Antibody variants against a MazG catalytic core domain

The antibody Fv in this run covered a helical surface on the putative catalytic core domain of NTP pyrophosphohydrolase MazG from Lacticaseibacillus paracasei. That surface mixed exposed aromatic side chains with polar and charged ones, and both antibody chains reached onto it.

Target sequence: MNGKEFEALLDDVKNQLKTIRMYANTGDDGNAHGYEDDLYWFVMNAIREKNMTMEQAKQLINESFKARDIDFSHWYE

Starting Fv: VH: EVQLVESGGGLVKPGGSLKLSCAASGFTFEDYKMSWVRQTPEKRLEWVAMITPGDGETYYPDSVKGRFTISRDNAKNTLYLQMSSLRSEDTAMYYCARNLPLRRFDYWGQGTLVTVSA VL: DIQMTQSPASQSASLGESVTITCLASQTVFNVLAWYQQKPGKSPQLLIYAADKLADGVPSRFSGSGSGTKFSFKISSLQAEDFVSYYCQQGDEYSWTFGGGTKLEIK

Computed backbone of the complex, before any changes:
């Protein structure tokens, strides 16, 4: 995947993280969790569907895992 | 590459029923959230149904809840909309759309026209 | 439901000019807002998501801004193919709603 295409994809992931943080900061853990699930799906689907290097895939995964550090309930219930 | 092709539209009387289909290709259909979105004669766009991946949970706005049923056949790469108790206000072009995160629709079909008229 | 008030309903402009379209949400949608283009007889096409992110393959003359309840969409250096209809859309809490649309007409 060329650098500009990959940077756009990585930026999409960062913007999804921003949305998760916005909902978590208001205490809306249900929506925060829903957007977190969408983020993990997005990364897995991008790796499956797009032609990227292992380095690009690892970088995308590592960026998405920042969602685990956001302060909200990561489990339904 | 990604293609969504709707079919099954037509003329139907109030109170009638109609089932729409959307044939999907060029992507792993079963892994995507999918929606139906309609456009009225006044050009207003309205979301009417969404189904999650796999055997999927379904979601509807109040305007169609209880009357419309979205479903999917992942083996056939086909999305369905069963409409019943149709009203004149259900007259619209019905689009099949693919959902992405952050609640956006990245691919749309060309639509199928449903006309509800006495 | 979150209501989206899109303005103007129609706008005239000349080639090479810039235009701005506004959407107001009845309550905060944070940054979860998209913009679509619709050519006559065609389905909508995604231009912008998350308020200010260009979708793949969309020219840089299109831009979006805003957060919360007020959002703007701008087309710089209008080209002939840009004189079509535009819609905003919010997606908070499974209540996807669209603005009423803006038809852009060549002067």
């Amino acid at each position: 995947m060329n650098g500009k295409e990959f940077e756009a994809l990585l930026d999409d992931v960062k913007n999804q993280l921003k949305t998760i943080r916005m909902y978590a900061n208001t205490g809306d853990d249900g929506n925060a969790h829903g957007y977190e699930d969408d983020l993990y799906w997005f990364v897995m689907n991008a790796i499956r569907e797009k032609n990227m290097t292992m380095e690009q895939a690892k970088q995308l995964i590592n960026e998405s895992f920042k969602a685990r550090d956001i302060d909200f309930s990561h489990w339904y219930e | 590459e990604v293609q969504l092709v709707e079919s099954g539209g037509g003329l139907v009387k109030p109170g009638g029923s109609l089932k729409l289909s959307c044939a999907a290709s060029g992507f792993t259909f079963e892994d995507y959230k999918m929606s139906w979105v309609r456009q009225t004669p006044e050009k207003r766009l309205e979301w009417v149904a969404m189904i999650t991946p796999g055997d999927g949970e379904t979601y509807y706005p109040d305007s169609v809840k209880g009357r419309f049923t979205i479903s999917r056949d992942n083996a056939k790469n086909t999305l369905y909309l069963q409409m019943s108790s149709l009203r004149s206000e259900d007259t619209a072009m019905y689009y099949c759309a693919r959902n992405l995160p952050l609640r956006r629709f990245d691919y749309w079909g060309q639509g199928t026209l449903v006309t509800v008229s006495a | 439901d979150i209501q989206m008030t899109q303005s103007p309903a129609s706008q005239s402009a000349s080639l090479g000019e810039s235009v701005t379209i506004t959407c107001l949400a009845s309550q905060t949608v944070f940054n979860v807002l998209a913009w679509y283009q619709q050519k006559p007889g065609k389905s909508p096409q995604l231009l912008i998501y998350a308020a200010d992110k260009l979708a793949d393959g969309v020219p840089s003359r299109f831009s979006g801004s805003g957060s919360g309840t007020k959002f703007s969409f701008k087309i710089s250096s209008l080209q002939a193919e840009d004189f079509v209809s535009y819609y905003c859309q919010q997606g908070d809490e499974y209540s996807w709603t669209f603005g009423g649309g803006t038809k852009l007409e060549i002067k």

Residues are numbered sequentially along each chain, and the antibody's are marked heavy or light. At the start, heavy CDR-H3 lay across the middle of the site, between target Q16, Y35, D38, W41 and F42. Heavy CDR-H1 reached toward target N45, R48 and E49, while the light chain ran from target D11 to T26. All structures were predicted, and every effect described here was computed from them rather than measured.

Variant 1. Heavy T28->W replaced a CDR-H1 threonine that rested against target R48 and hydrogen-bonded to E49. The modelled interface improved greatly, and this became the current lead. The tryptophan lay against both target residues, with a backbone hydrogen bond to E49. In these surroundings, the broad indole probably helped by covering more of the two long side chains.

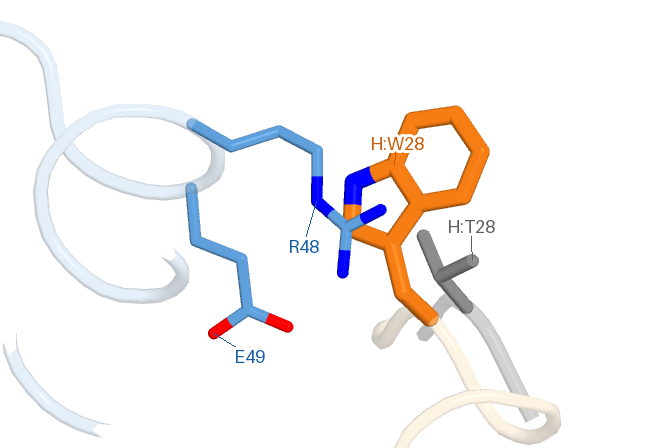
Heavy T28->W beside target R48 and E49, with the old side chain gray, the new one orange and the target's residues blue. Dashes in these pictures mark polar contacts in a single prediction; the text goes by what most predictions agree on, which may be fewer bonds.

Variant 2. Heavy R103->K changed a CDR-H3 arginine that leaned on target Y35. The modelled interface improved, so the lysine was carried forward. It kept both the positive charge and the contact with Y35. The slimmer side chain may have fitted more easily, but the contacts did not explain the gain.

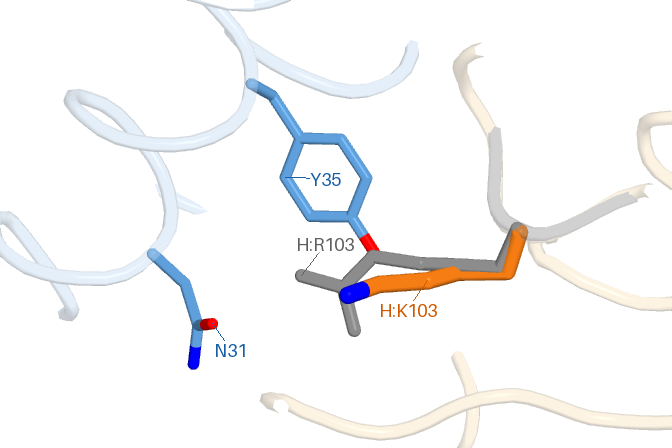
Heavy R103->K with target N31 and Y35.

Variant 3. Heavy Y32->S/light K53->S shortened a side chain on each chain. In the current lead, the tyrosine touched target W41, N45 and E49, hydrogen-bonding to the last two, and the lysine lay against target N15. Together the edits improved the modelled interface, and both were kept. Heavy S32 only grazed W41 and heavy W28 lost its backbone bond to E49, but heavy R98 now formed a salt bridge with E49. Light S53 hydrogen-bonded to N15, and light Y49 and A50 settled against it too. The small serines may have let their neighbours approach the target, though neither edit could be credited alone.

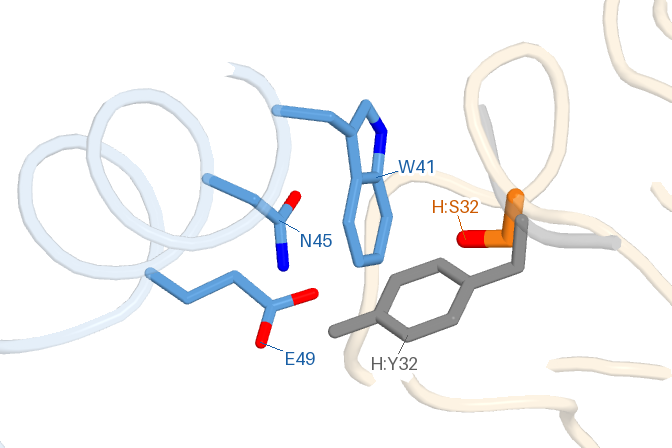
Heavy Y32->S with target W41, N45 and E49.

Variant 4. Heavy F27->Y added a hydroxyl to a CDR-H1 ring that only brushed target E49. The modelled interface was essentially unchanged, and the phenylalanine stayed. The tyrosine was just as peripheral, and its hydroxyl apparently found no useful partner.

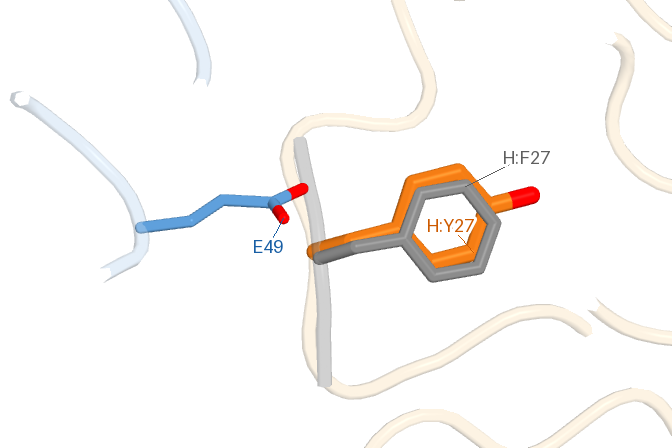
Heavy F27->Y near target E49.

Variant 5. Heavy W28->D put a small acid in place of the indole covering target R48 and E49. This time the modelled interface deteriorated, and the edit was dropped. The aspartate touched R48 and formed a salt bridge with it, but lost E49. An exposed ion pair often gains little over contact with water, and this one probably came at the cost of placing a negative charge near E49.

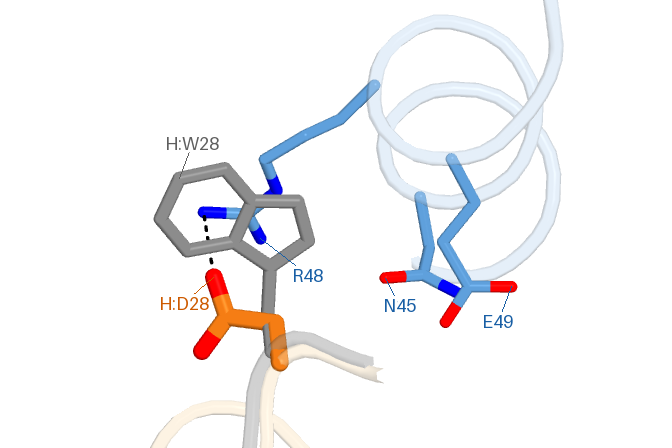
Heavy W28->D with target N45, R48 and E49.

Variant 6. Light F30->T removed a CDR-L1 ring that spanned target M22, Y23 and T26. It made little difference to the modelled interface, and the current lead stood. Threonine still reached M22 and Y23, which suggested that the ring and its extra reach to T26 contributed little.

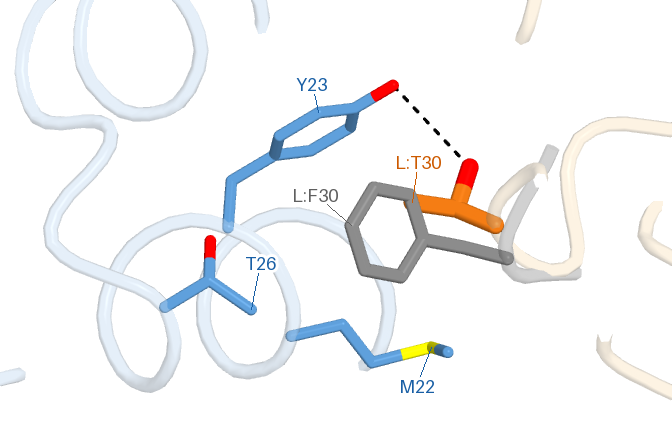
Light F30->T with target M22, Y23 and T26.

Variant 7. Light V32->A trimmed a CDR-L1 valine that made only glancing contact with target T19 and Y35. The modelled interface deteriorated, so valine was retained. Alanine had no steady contact with the target, while light N31 came away from target M22 and heavy W28 from target E49. The valine may have braced the neighbouring loops, a role its slight direct contact would not reveal.

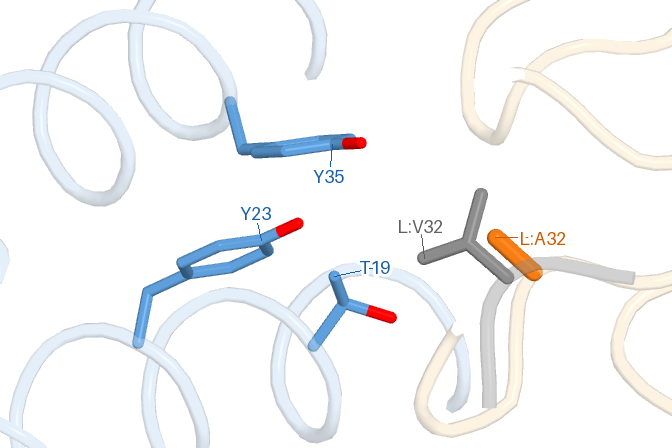
Light V32->A with target T19, Y23 and Y35.

Variant 8. Heavy L102->E/light S53->N changed the CDR-H3 leucine nestled among target N15, Q16, T19 and Y35, along with the serine hydrogen-bonded to N15. A large deterioration of the modelled interface followed, and neither edit was kept. The glutamate retained Q16, T19 and Y35 and hydrogen-bonded to T19, but lost N15, which the asparagine only skimmed. Heavy L100 left target W41, heavy W28 left E49, and the backbone bond of heavy D31 moved from W41 to N45. Burying a carboxylate in the leucine's place was a plausible cause, although the lost serine bond could also have mattered.

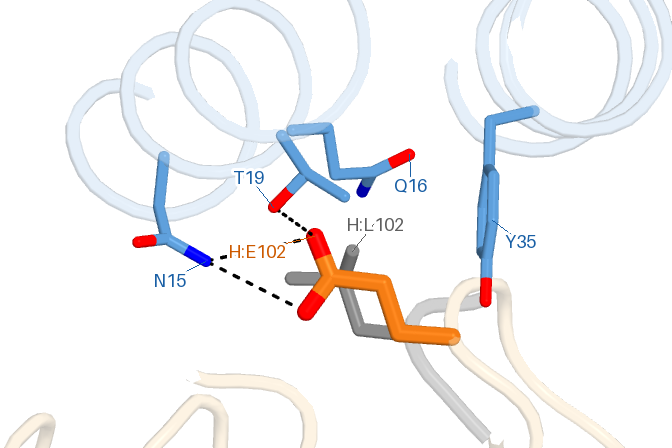
Heavy L102->E among target N15, Q16, T19 and Y35.

Variant 9. Light E93->D shortened a CDR-L3 acid that just reached target N31. The modelled interface held about level, and the edit was not adopted. Aspartate made no lasting contact, and heavy W28 slipped off target E49. The glutamate's marginal contact therefore seemed dispensable.

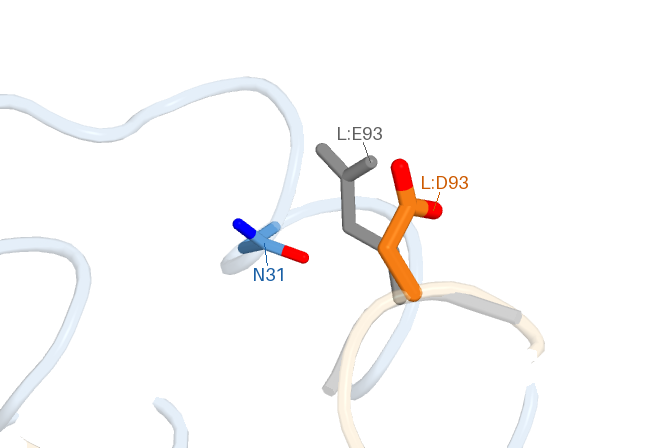
Light E93->D near target N31.

Variant 10. Light Y49->N replaced a framework tyrosine that lay against target D12 and N15 and hydrogen-bonded to N15. The result was a poorer modelled interface, and the tyrosine stayed. Asparagine made no stable contact with the target. It can also form hydrogen bonds, but it was probably too short to reach the helix and lacked the ring's flat surface.

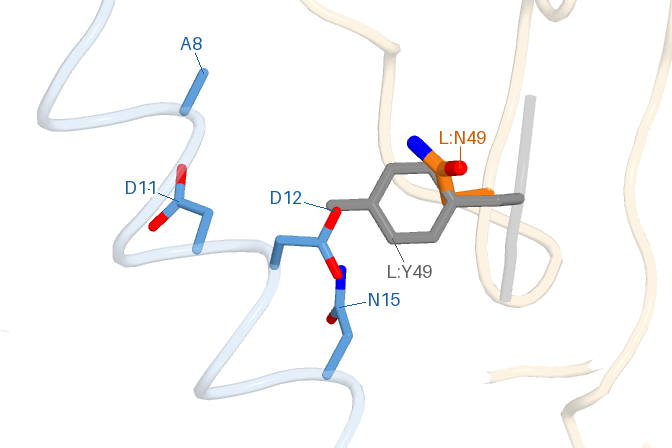
Light Y49->N with target A8, D11, D12 and N15.

Variant 11. Heavy P101->E altered the CDR-H3 proline seated among target Q16, D38, W41 and F42. The modelled interface deteriorated sharply, and the edit was discarded. The prediction no longer placed the antibody with confidence, so no new contacts could be read. Glutamate would presumably have brought a charge against the aromatic rings and close to D38, while removing proline's restraint on the loop.

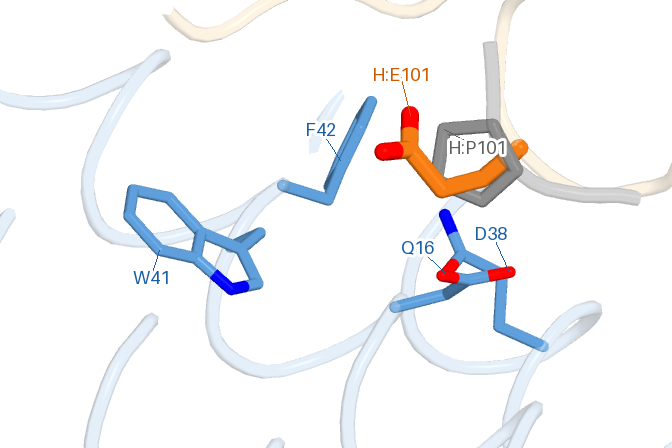
Heavy P101->E with target Q16, D38, W41 and F42.

Variant 12. Light N31->D swapped amide for acid at a CDR-L1 residue that hydrogen-bonded to target T19 and touched M22. No real change appeared in the modelled interface, and asparagine remained in the current lead. Aspartate preserved both interactions, suggesting that a short hydrogen-bonding side chain served here whether charged or not.

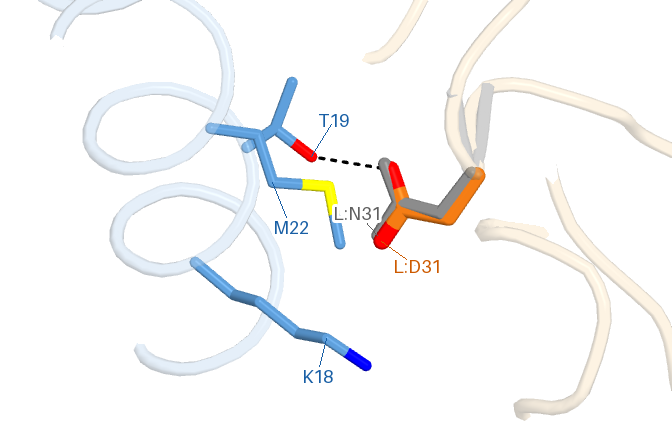
Light N31->D with target K18, T19 and M22.

Variant 13. Heavy D31->S/light N31->M edited position 31 of both chains. The aspartate lay against target R48 in a salt bridge and made a backbone hydrogen bond to W41, while the asparagine engaged target T19 and M22. With this pair the modelled interface deteriorated, and both were set aside. The serine touched W41 and hydrogen-bonded to N45 but gave up R48. The methionine lay along K18 and M22 with no bond to T19. Either lost polar interaction might have been responsible.

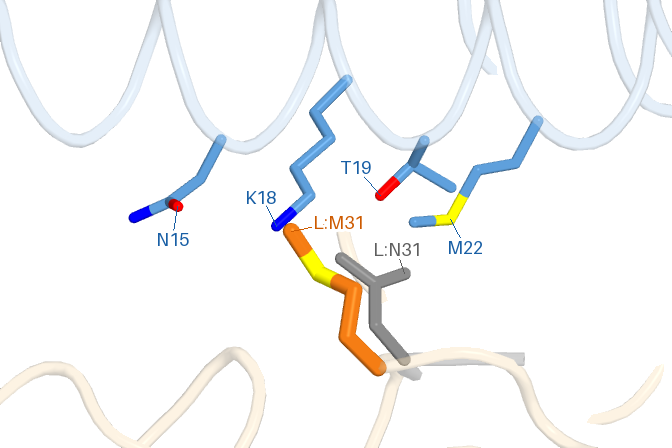
Light N31->M with target N15, K18, T19 and M22.

Variant 14. Light V32->W put a bulky ring at the valine that lightly touched target T19 and Y35. The modelled interface deteriorated severely, and valine again stayed. Tryptophan hydrogen-bonded to T19 and pressed against T19, M22 and Y23, but light F30 lost target Y23 and T26, and heavy W28 lost E49. The indole probably crowded the site and shifted the antibody. Taken with the alanine result, this pointed to a space suited to a medium-sized side chain.

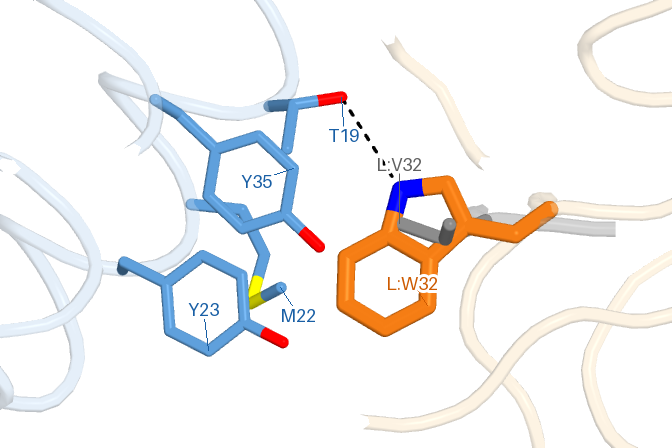
Light V32->W with target T19, M22, Y23 and Y35.

Variant 15. Light N31->F, made alone, replaced the asparagine that bonded to target T19 and touched M22. The modelled interface deteriorated, leaving the current lead in place. The ring contacted K18, T19 and M22 but could not supply the hydrogen bond. That bond had survived with aspartate and vanished with methionine, so it appeared to be worth more than added nonpolar contact.

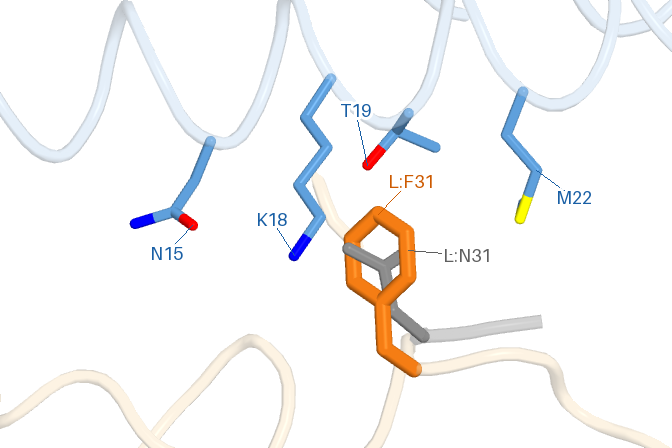
Light N31->F with target N15, K18, T19 and M22.

Variant 16. Heavy W28->T restored the starting residue in place of the tryptophan lying on target R48 and E49. The modelled interface stayed much the same, and tryptophan was retained. Threonine touched R48 and hydrogen-bonded to E49 through both backbone and side chain. The large advantage seen in variant 1 thus seemed to depend on context, perhaps fading once heavy Y32 was gone and heavy R98 had engaged E49.

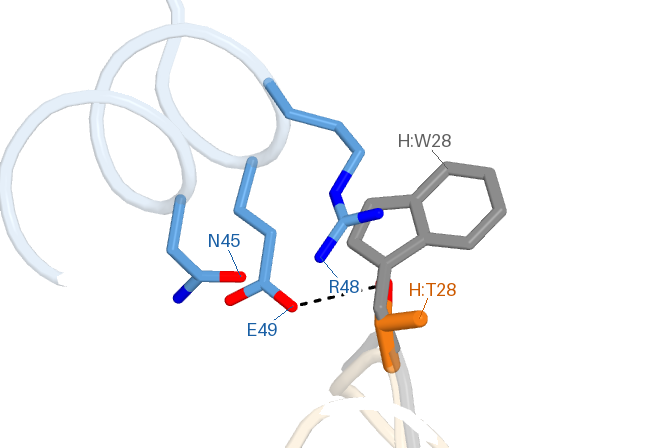
Heavy W28->T with target N45, R48 and E49.

The best design overall was variant 3, carrying heavy T28->W/Y32->S/R103->K and light K53->S. Its modelled interface was confidently predicted and greatly improved over the start.

Final Fv: VH: EVQLVESGGGLVKPGGSLKLSCAASGFWFEDSKMSWVRQTPEKRLEWVAMITPGDGETYYPDSVKGRFTISRDNAKNTLYLQMSSLRSEDTAMYYCARNLPLKRFDYWGQGTLVTVSA VL: DIQMTQSPASQSASLGESVTITCLASQTVFNVLAWYQQKPGKSPQLLIYAADSLADGVPSRFSGSGSGTKFSFKISSLQAEDFVSYYCQQGDEYSWTFGGGTKLEIK

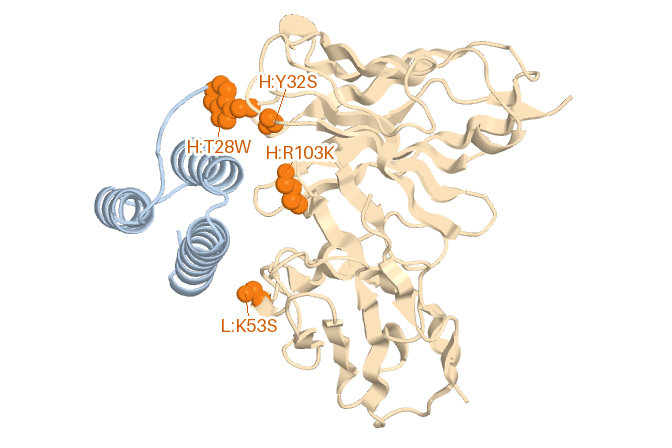
The whole final complex, with the target pale blue, the binder pale orange and the side chains that differ from the start as orange spheres.

For this target, the predictions favored a largely nonpolar CDR-H3 tip, with heavy L100 on target W41, heavy P101 against W41 and F42, and heavy L102 between N15 and Y35. Lysine was preferred to arginine at heavy 103. Salt bridges surrounded this core, joining heavy D31, K33, R98 and R104 to target R48, D38, E49 and D12 respectively, though none was tested in isolation. Heavy 28 accepted tryptophan or threonine in the final setting, and serines at heavy 32 and light 53 were favored as a pair.

On the light chain, the predictions favored tyrosine at 49 reaching target D12 and N15, a short hydrogen-bonding residue at 31 for target T19, and a valine-sized one at 32. Light 30, light 93 and heavy 27 each tolerated the edit tried. The predictions argued against acids at heavy 28, heavy 101 and probably heavy 102, large hydrophobic residues at light 31, a short side chain at light 49, and either shrinking or greatly enlarging light 32.